The binder covers a surface of ribosomal RNA small subunit methyltransferase D made up of short stretches of helix, strand and loop, where charged side chains lie among prolines and aromatic rings. The covered area also takes in the target's C-terminal tail.

Target sequence: MKKPARNPSRAVANGPGQVRVIGGRWRGSKLPVVDSAGLRPTPDRVRETLFNWLAPVIDGAMVLDLFAGSGALGLEALSRGAASAVLVERDPVLAASLLATTQRLQGGHAARVVQADAMHWLPTQPRASFDIAFVDPPFATGLLEPALAGVLPLMRDGAWLHVEGPVDEPVTLPGTWSLHREGRTREVRHALYRHRPVLTAGDGTRAGVDTLPIDPARPDVPDLERFAQ

Starting design, a helical minibinder of 81 residues: MDKDELLREIVRQFKIQLFDFLEENLDKSIKEAEEFVEKRAEKFKKYLKKELGYSDDQIEKAMKKSFLKKFLEYIKEYRKQ

Co-folded model of the target and the binder:
């Protein structure tokens, strides 16, 4: 019956079993958290930091939330201006809860809920489809390394990859992926990587790149190299 | 590809170039980096209008005015690390 008091710190919205959208068009909206073993919400401060890092690239982005859970990452991305988000969730109860949430939010049709096992879903997807991916598998499942291997082909040139995992589980990515930002709590490492398909040997030019700023196979796209000087 | 889709791809490639510049020019001051980005964005918008014929409204849809502000703030935060 009682409404929570308006709270300048927003701490009231984070009661047990609830996660809320922090910023953007859906700021303050509650995302149901279905009680299931192994589901751990990313703390609000970590999510806020991640989306501050993504702020210059979030508008219009094609987003993948590979282990969506409550949808906190993928829905936050949409709230902040992403064009679309695919929310992959294996658990039918969680997937149904996600779908209901997307139907309740104004503009929630930009989210596409996929009830699927991520490891079976990834190989069926077109290459180079996503600008941003969140890879946040449940801990102690062994899914992190194979999920990363499956997600990398789906990422576009210049894409961003957020990885969440135990502090003691190393992440190894190909040399075209560079660590951009990282942070940690006591048990969890959060890292943001950027995809740079080609790094030249010291002069800053791209050698052997098949994805130039202007694709030679599409000559109606202007040569952006003229803006480099 | 339709004209709006093409513009979004051109803008995406421009944003990639800005991040490449930032990462390749860490020796420049924050002010120098900000000035470069502002000049480059202005040239890019003029190119889209004058050479490719996009309207201001089309350009705003593809690259919101807030992008430059966000990117300039990002330069400051990135360099604090």
């Amino acid at each position: 019956m009682k409404k929570p008091a308006r709270n300048p710190s927003r701490a009231v919205a984070n009661g047990p079993g609830q996660v809320r959208v922090i910023g953007g068009r859906w700021r303050g909206s509650k995302l149901p958290v279905v009680d299931s073993a192994g589901l751990r919400p990313t703390p609000d401060r970590v999510r806020e930091t991640l989306f501050n890092w993504l702020a210059p690239v979030i508008d219009g982005a094609m987003v993948l939330d590979l282990f969506a859970g409550s949808g906190a990452l993928g829905l936050e991305a949409l709230s902040r201006g992403a064009a679309s988000a695919v929310l992959v969730e294996r658990d039918p109860v969680l997937a149904a809860s996600l779908l209901a949430t997307t139907q309740r939010l104004q503009g929630g049709h930009a989210a596409r809920v996929v009830q699927a096992d991520a490891m079976h879903w990834l190989p069926t997807q077109p290459r180079a489809s996503f600008d941003i991916a969140f890879v946040d598998p449940p801990f102690a499942t062994g899914l992190l390394e194979p999920a990363l291997a499956g997600v990398l082909p789906l990422m576009r040139d210049g894409a961003w990859l957020h990885v969440e995992g135990p502090v003691d589980e190393p992440v190894t990515l190909p040399g075209t992926w560079s660590l951009h930002r990282e942070g940690r709590t006591r048990e969890v490492r959060h890292a943001l990587y950027r995809h740079r398909p080609v790094l030249t040997a010291g002069d800053g030019t791209r050698a052997g790149v098949d994805t130039l700023p202007i694709d030679p196979a599409r000559p109606d796209v202007p040569d952006l190299e003229r803006f480099a000087q | 590809m339709d004209k709006d889709e093409l513009l979004r791809e051109i803008v995406r490639q421009f944003k990639i170039q800005l991040f490449d510049f930032l990462e390749e020019n860490l020796d420049k001051s924050i002010k120098e980096a900000e000035e470069f980005v502002e000049k480059r964005a202005e040239k890019f918008k003029k190119y889209l209008k004058k050479e490719l014929g996009y309207s201001d409204d089309q350009i705003e849809k593809a690259m919101k005015k807030s992008f430059l502000k966000k990117f300039l703030e990002y330069i400051k935060e990135y360099r604090k690390q």

Every structure and every effect on binding described here is computed rather than measured. Each mutant is made from the best binder so far, the current lead, and compared with it.

## Mutant 1: K43H and F67V

Binder Lys43 in helix 2 rests against target Phe227, and binder Phe67 in helix 4 against target Pro56. What consequence do K43H and F67V together have for target engagement?

Prediction: Probably weaker engagement, so the starting design stays. His43 has no lasting partner, Val67 meets target Asp59, and the binder shifts, losing contacts with target Pro222 and Leu224. Poorer nonpolar packing may be responsible, but neither substitution can be singled out.

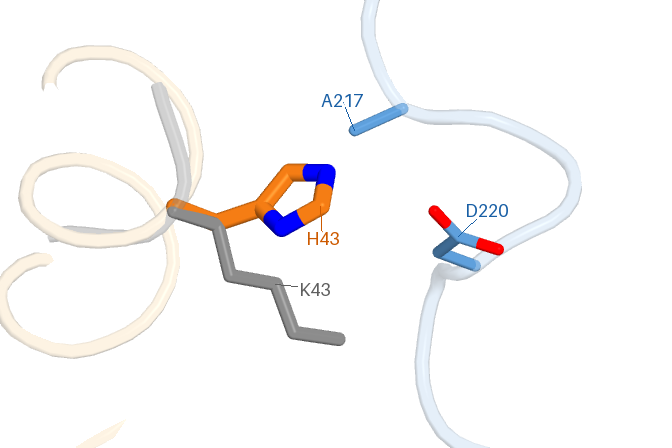
K43H, with the old binder laid onto the new pose, showing the old side chain in gray, the new in orange, and target Ala217 and Asp220 in blue. Throughout, dashed lines are the polar contacts of just the one model drawn; some don't hold up in repeat predictions, and the text doesn't count them.

## Mutant 2: I10D

Binder Ile10 in helix 1 lies against target Pro222. Is I10D harmful or helpful to the complex?

Prediction: Neither; it is roughly neutral and is not kept. Asp10 finds no steady partner, and binder Gln17 lets go of target Leu224, suggesting that these contacts contribute little here.

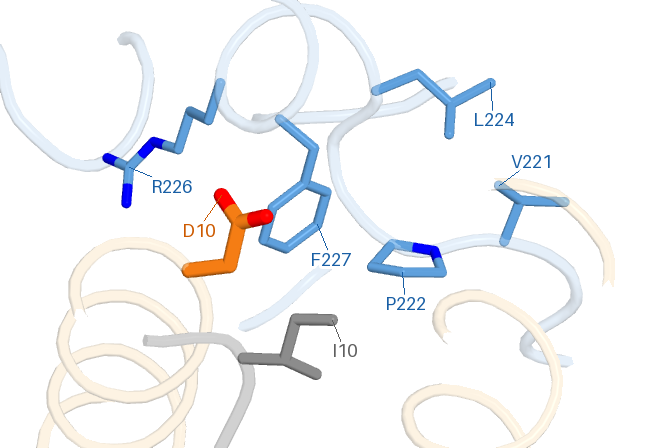
I10D with target Val221, Pro222, Leu224, Arg226 and Phe227.

## Mutant 3: L6Y

Binder Leu6, early in helix 1, touches target Asp220. Should L6Y be avoided?

Prediction: Not necessarily; it is neutral, and the current lead stands. The pose shifts and Tyr6 settles on target Pro219, while binder Ile10 leaves target Pro222. The gains and losses may cancel.

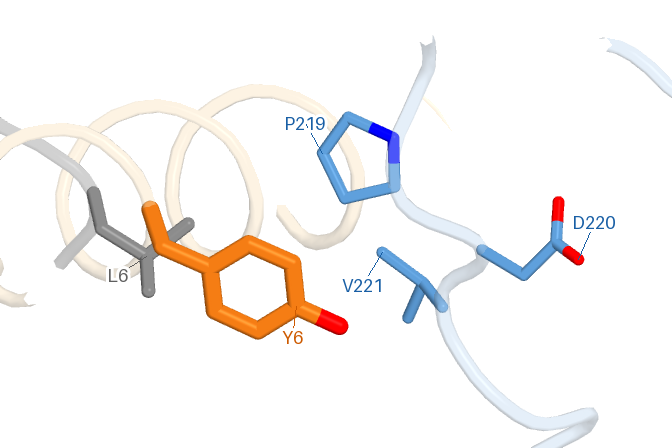
L6Y with target Pro219, Asp220 and Val221.

## Mutant 4: E23D

Binder Glu23 in helix 1 forms salt bridges with target Arg194 and Arg196. Does E23D push the predicted affinity up or down?

Prediction: Neither direction, it seems, so Glu23 stays. The shorter aspartate still pairs with both arginines, which probably explains the tolerance.

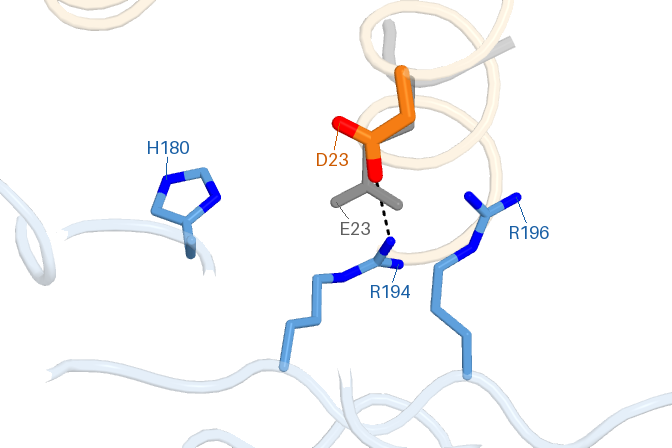
E23D with target His180, Arg194 and Arg196.

## Mutant 5: E24D

Binder Glu24 in helix 1 forms a salt bridge with target Arg196. If you tried E24D, what outcome would you anticipate?

Prediction: An improvement, and E24D enters the current lead. Asp24 keeps the bridge as the pose shifts, bringing binder Glu23 against target His180 and loosening some tail contacts. The shorter acid may seat the helix better, though the contacts leave the reason open.

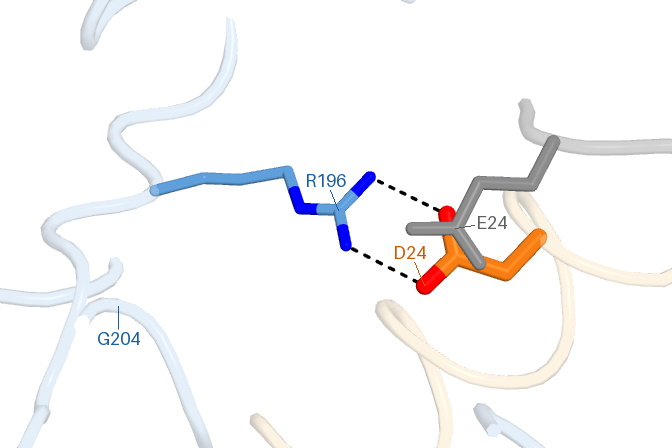
E24D with target Arg196 and Gly204.

## Mutant 6: E9Q

Binder Glu9 in helix 1 pairs its charge with target Arg156. What is your call on E9Q: keep, cut, or indifferent?

Prediction: Cut; modelled binding worsens sharply. Gln9 only grazes the arginine, and in the shifted pose binder Arg12 leaves target Arg156 and Asp157 for the backbone of target Val57. Glutamine is about the size of glutamate, so the missing charge is the likely cause.

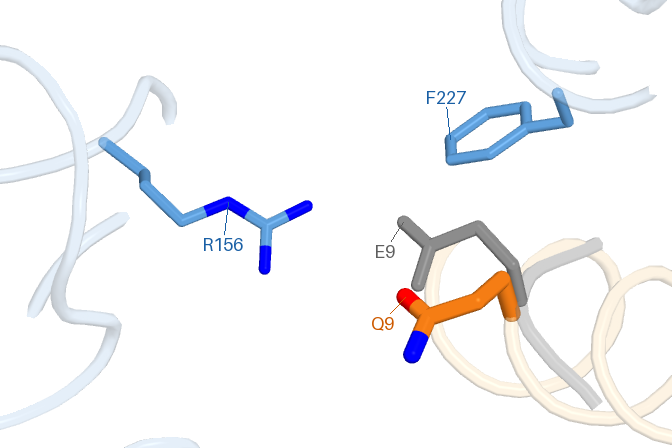
E9Q with target Arg156 and Phe227, the old binder laid onto the new pose.

## Mutant 7: D24N

Binder Asp24 holds a salt bridge to target Arg196. What does D24N do to target engagement?

Prediction: Probably weaker engagement, so Asp24 stays. Asn24 hardly reaches the arginine, and the pose moves. Both acids form the bridge while the amide does not, suggesting that this position needs negative charge.

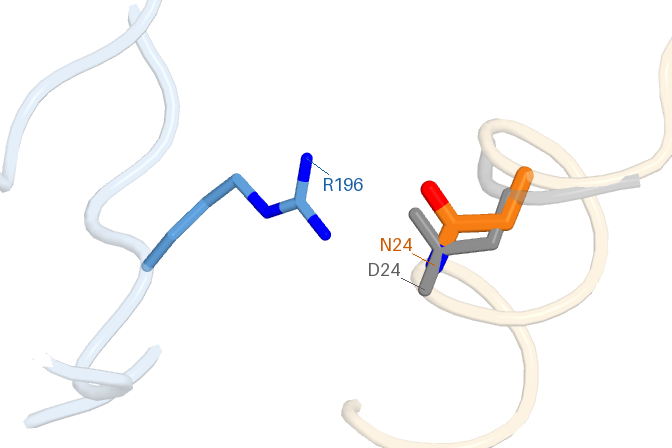
D24N with target Arg196.

## Mutant 8: I16V

Binder Ile16 in helix 1 sits against target Gly158. Is I16V harmful or helpful to the complex?

Prediction: Helpful, and I16V is carried forward. Val16 still covers the glycine in a shifted pose, and its backbone hydrogen-bonds to target Arg194, as Ile16 did in the starting design. A side chain one carbon smaller plausibly lets the helix sit closer.

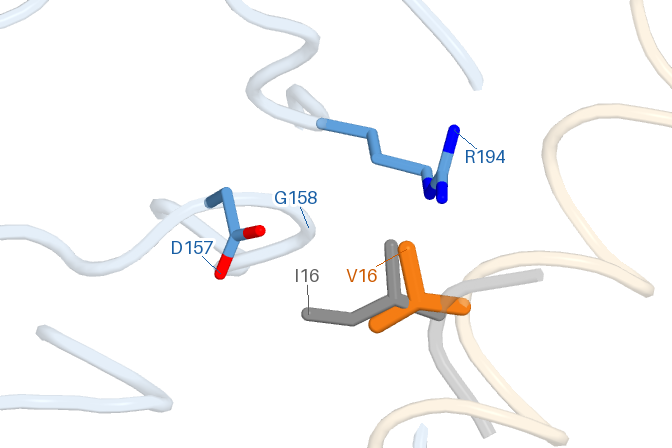
I16V with target Asp157, Gly158 and Arg194.

## Mutant 9: D20N

Binder Asp20 in helix 1 makes salt bridges to target Arg194 and Arg196. Should D20N be avoided?

Prediction: Not necessarily; it is neutral, though not adopted. Asn20 hydrogen-bonds to both arginines. That may suffice because binder Glu23 and Asp24 still supply negative charge nearby.

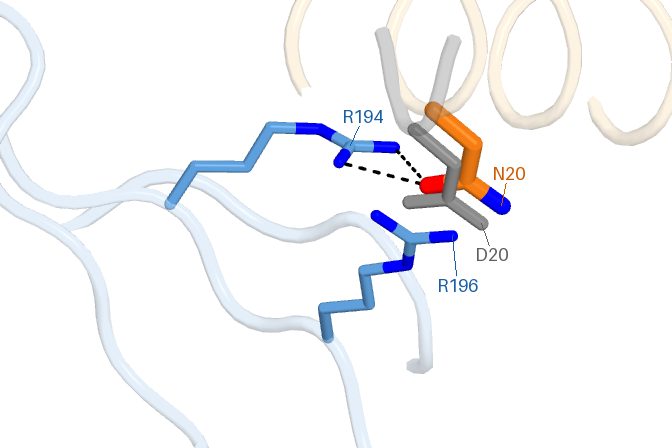
D20N with target Arg194 and Arg196.

## Mutant 10: E9A and F36L

Binder Glu9 pairs with target Arg156 and touches target Pro219, while binder Phe36 in helix 2 leans on target Leu224. Do E9A and F36L together push the predicted affinity up or down?

Prediction: Far down, and both are dropped. Ala9 keeps the proline contact but cannot form a salt bridge, Leu36 has no stable contact, and binder Arg12 again moves to target Val57. The resemblance to E9Q points to the lost charge, although F36L may contribute.

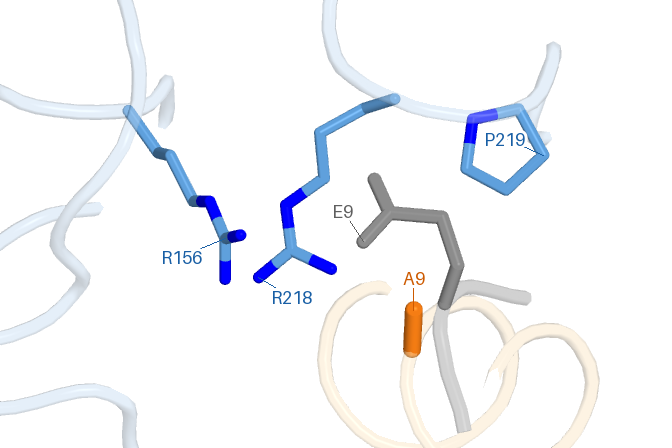
E9A with target Arg156, Arg218 and Pro219.

## Mutant 11: Y78E

Binder Tyr78 in helix 4 lies against target His180. What outcome would you anticipate from Y78E?

Prediction: A decline, leaving the current lead unchanged. Glu78 only brushes target His180 and Arg181, the pose shifts, and binder Glu23 loses its hold on the histidine. Glutamate probably cannot replace the packing of the broad ring.

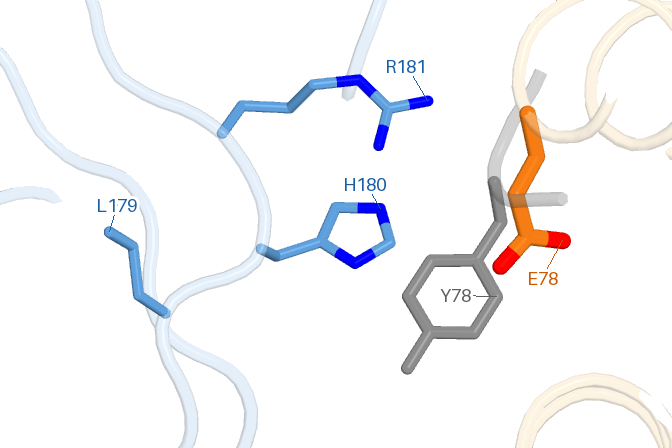
Y78E with target Leu179, His180 and Arg181.

## Mutant 12: A62Y and Y78E

Binder Ala62 in helix 3 has no regular target partner, while binder Tyr78 touches target His180. What is your call on A62Y with Y78E: keep, cut, or indifferent?

Prediction: Keep; computed binding improves, and both join the current lead. Tyr62 lies on target Gly60, binder Arg8 gains contact with target Gly60 and Met62, and Glu78 remains scarcely engaged. Since Y78E alone sets the same lead back, A62Y appears to earn the credit, perhaps by laying its ring over the backbone that glycine leaves exposed.

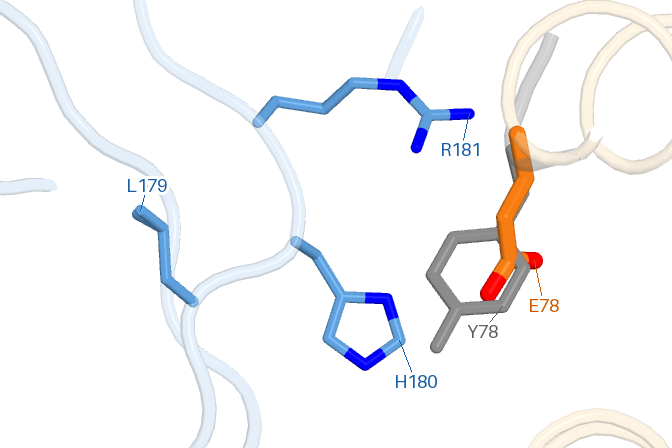
Y78E with target Leu179, His180 and Arg181.

## Mutant 13: E9D and F67Q

Binder Glu9 engages target Arg156 and Pro219, and binder Phe67 covers target Pro56. What follows for target engagement from E9D with F67Q?

Prediction: Probably much weaker engagement, so neither is kept. In a shifted pose, Asp9 retains the salt bridge but loses its proline contact and sits near target Asp131, a like charge. Gln67 trades its proline contact for a hydrogen bond to target Asp59. Repulsion, lost packing or both could be responsible.

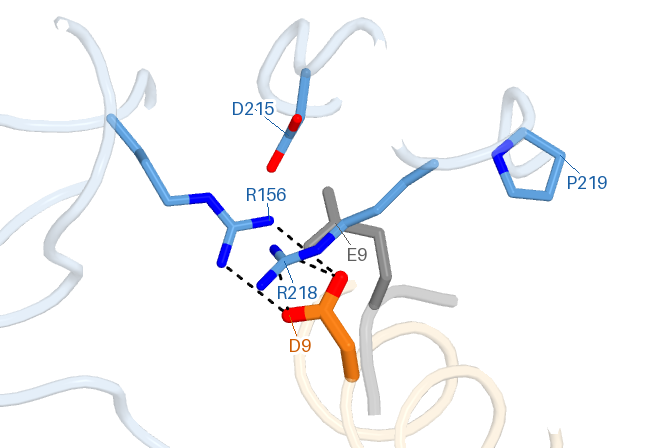
E9D with target Arg156, Asp215, Arg218 and Pro219.

## Mutant 14: F71L

Binder Phe71 in helix 4 also rests on target Pro56. Is F71L harmful or helpful to the complex?

Prediction: Neither; it is roughly neutral, and Phe71 stays. Leu71 makes the same contact, suggesting that a nonpolar side chain serves here without being aromatic.

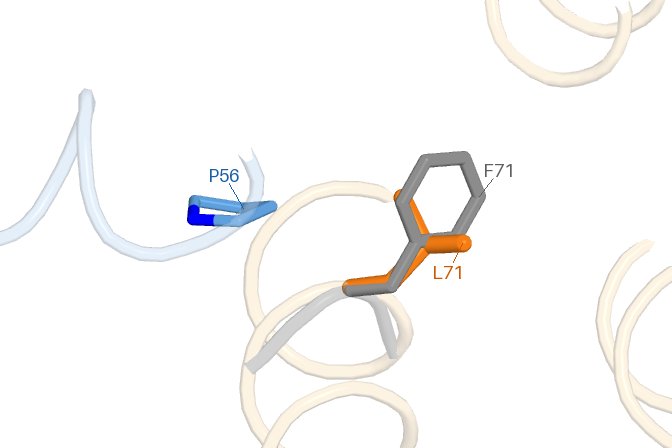
F71L with target Pro56.

## Mutant 15: K43R and E51D

In helix 2, binder Lys43 touches target Phe227 and hydrogen-bonds to the backbone of target Gln229, while binder Glu51 forms a salt bridge with target Arg226. Should K43R with E51D be avoided?

Prediction: Not necessarily; the pair is neutral and is left out. The pose shifts and neither new residue holds a target contact. The contacts do not explain why this costs so little, though the tail may be adaptable.

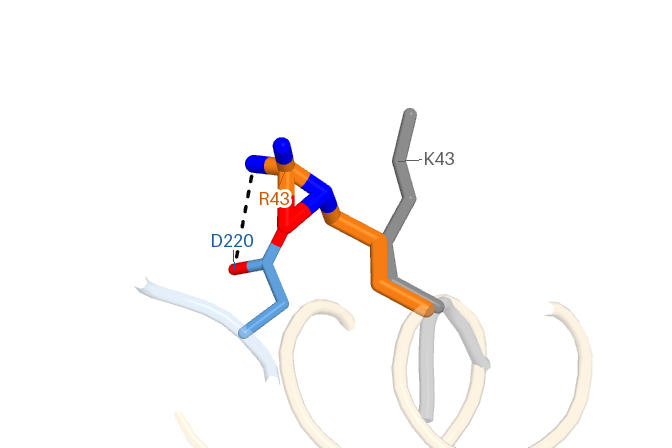
K43R with target Asp220, the old binder laid onto the new pose.

## What the predictions favor

The best design overall is mutant 12, which carries I16V, E24D, A62Y and Y78E. It is predicted to bind far better than the starting design, and its interface is modelled with confidence.

Final sequence: MDKDELLREIVRQFKVQLFDFLEDNLDKSIKEAEEFVEKRAEKFKKYLKKELGYSDDQIEKYMKKSFLKKFLEYIKEERKQ

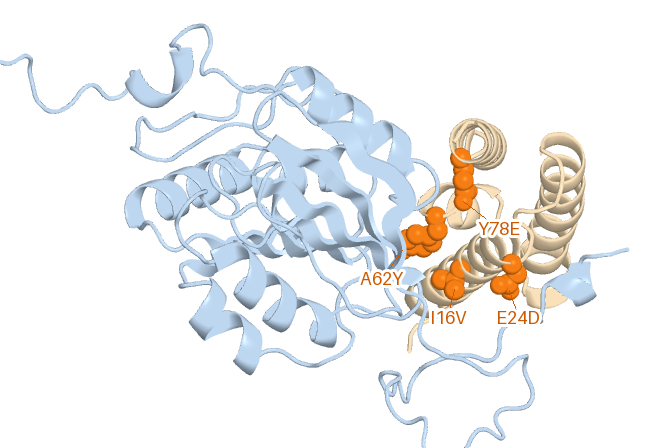
The whole final complex, with the target in pale blue, the binder in pale orange, and side chains that differ from the start as orange spheres.

The predictions favor a binder whose first helix presents acids to the target's arginines. The clearest preferences are glutamate at binder position 9, facing target Arg156, and aspartate at 24, facing target Arg196. Binder position 23 accepts either acid, and 20 tolerates asparagine.

For packing, they favor valine over isoleucine at binder position 16, against target Gly158, and tyrosine at 62, over target Gly60. Either phenylalanine or leucine serves at 71, against target Pro56. Keeping binder Phe67 on that proline seems prudent, although it is only ever changed alongside another residue. Contacts with the target's tail from binder positions 6, 10 and 51 appear more dispensable.

The predictions argue against removing the charge at binder position 9 or 24 and, less certainly, against shortening Glu9. They also disfavor Y78E on its own, despite its presence in the best design.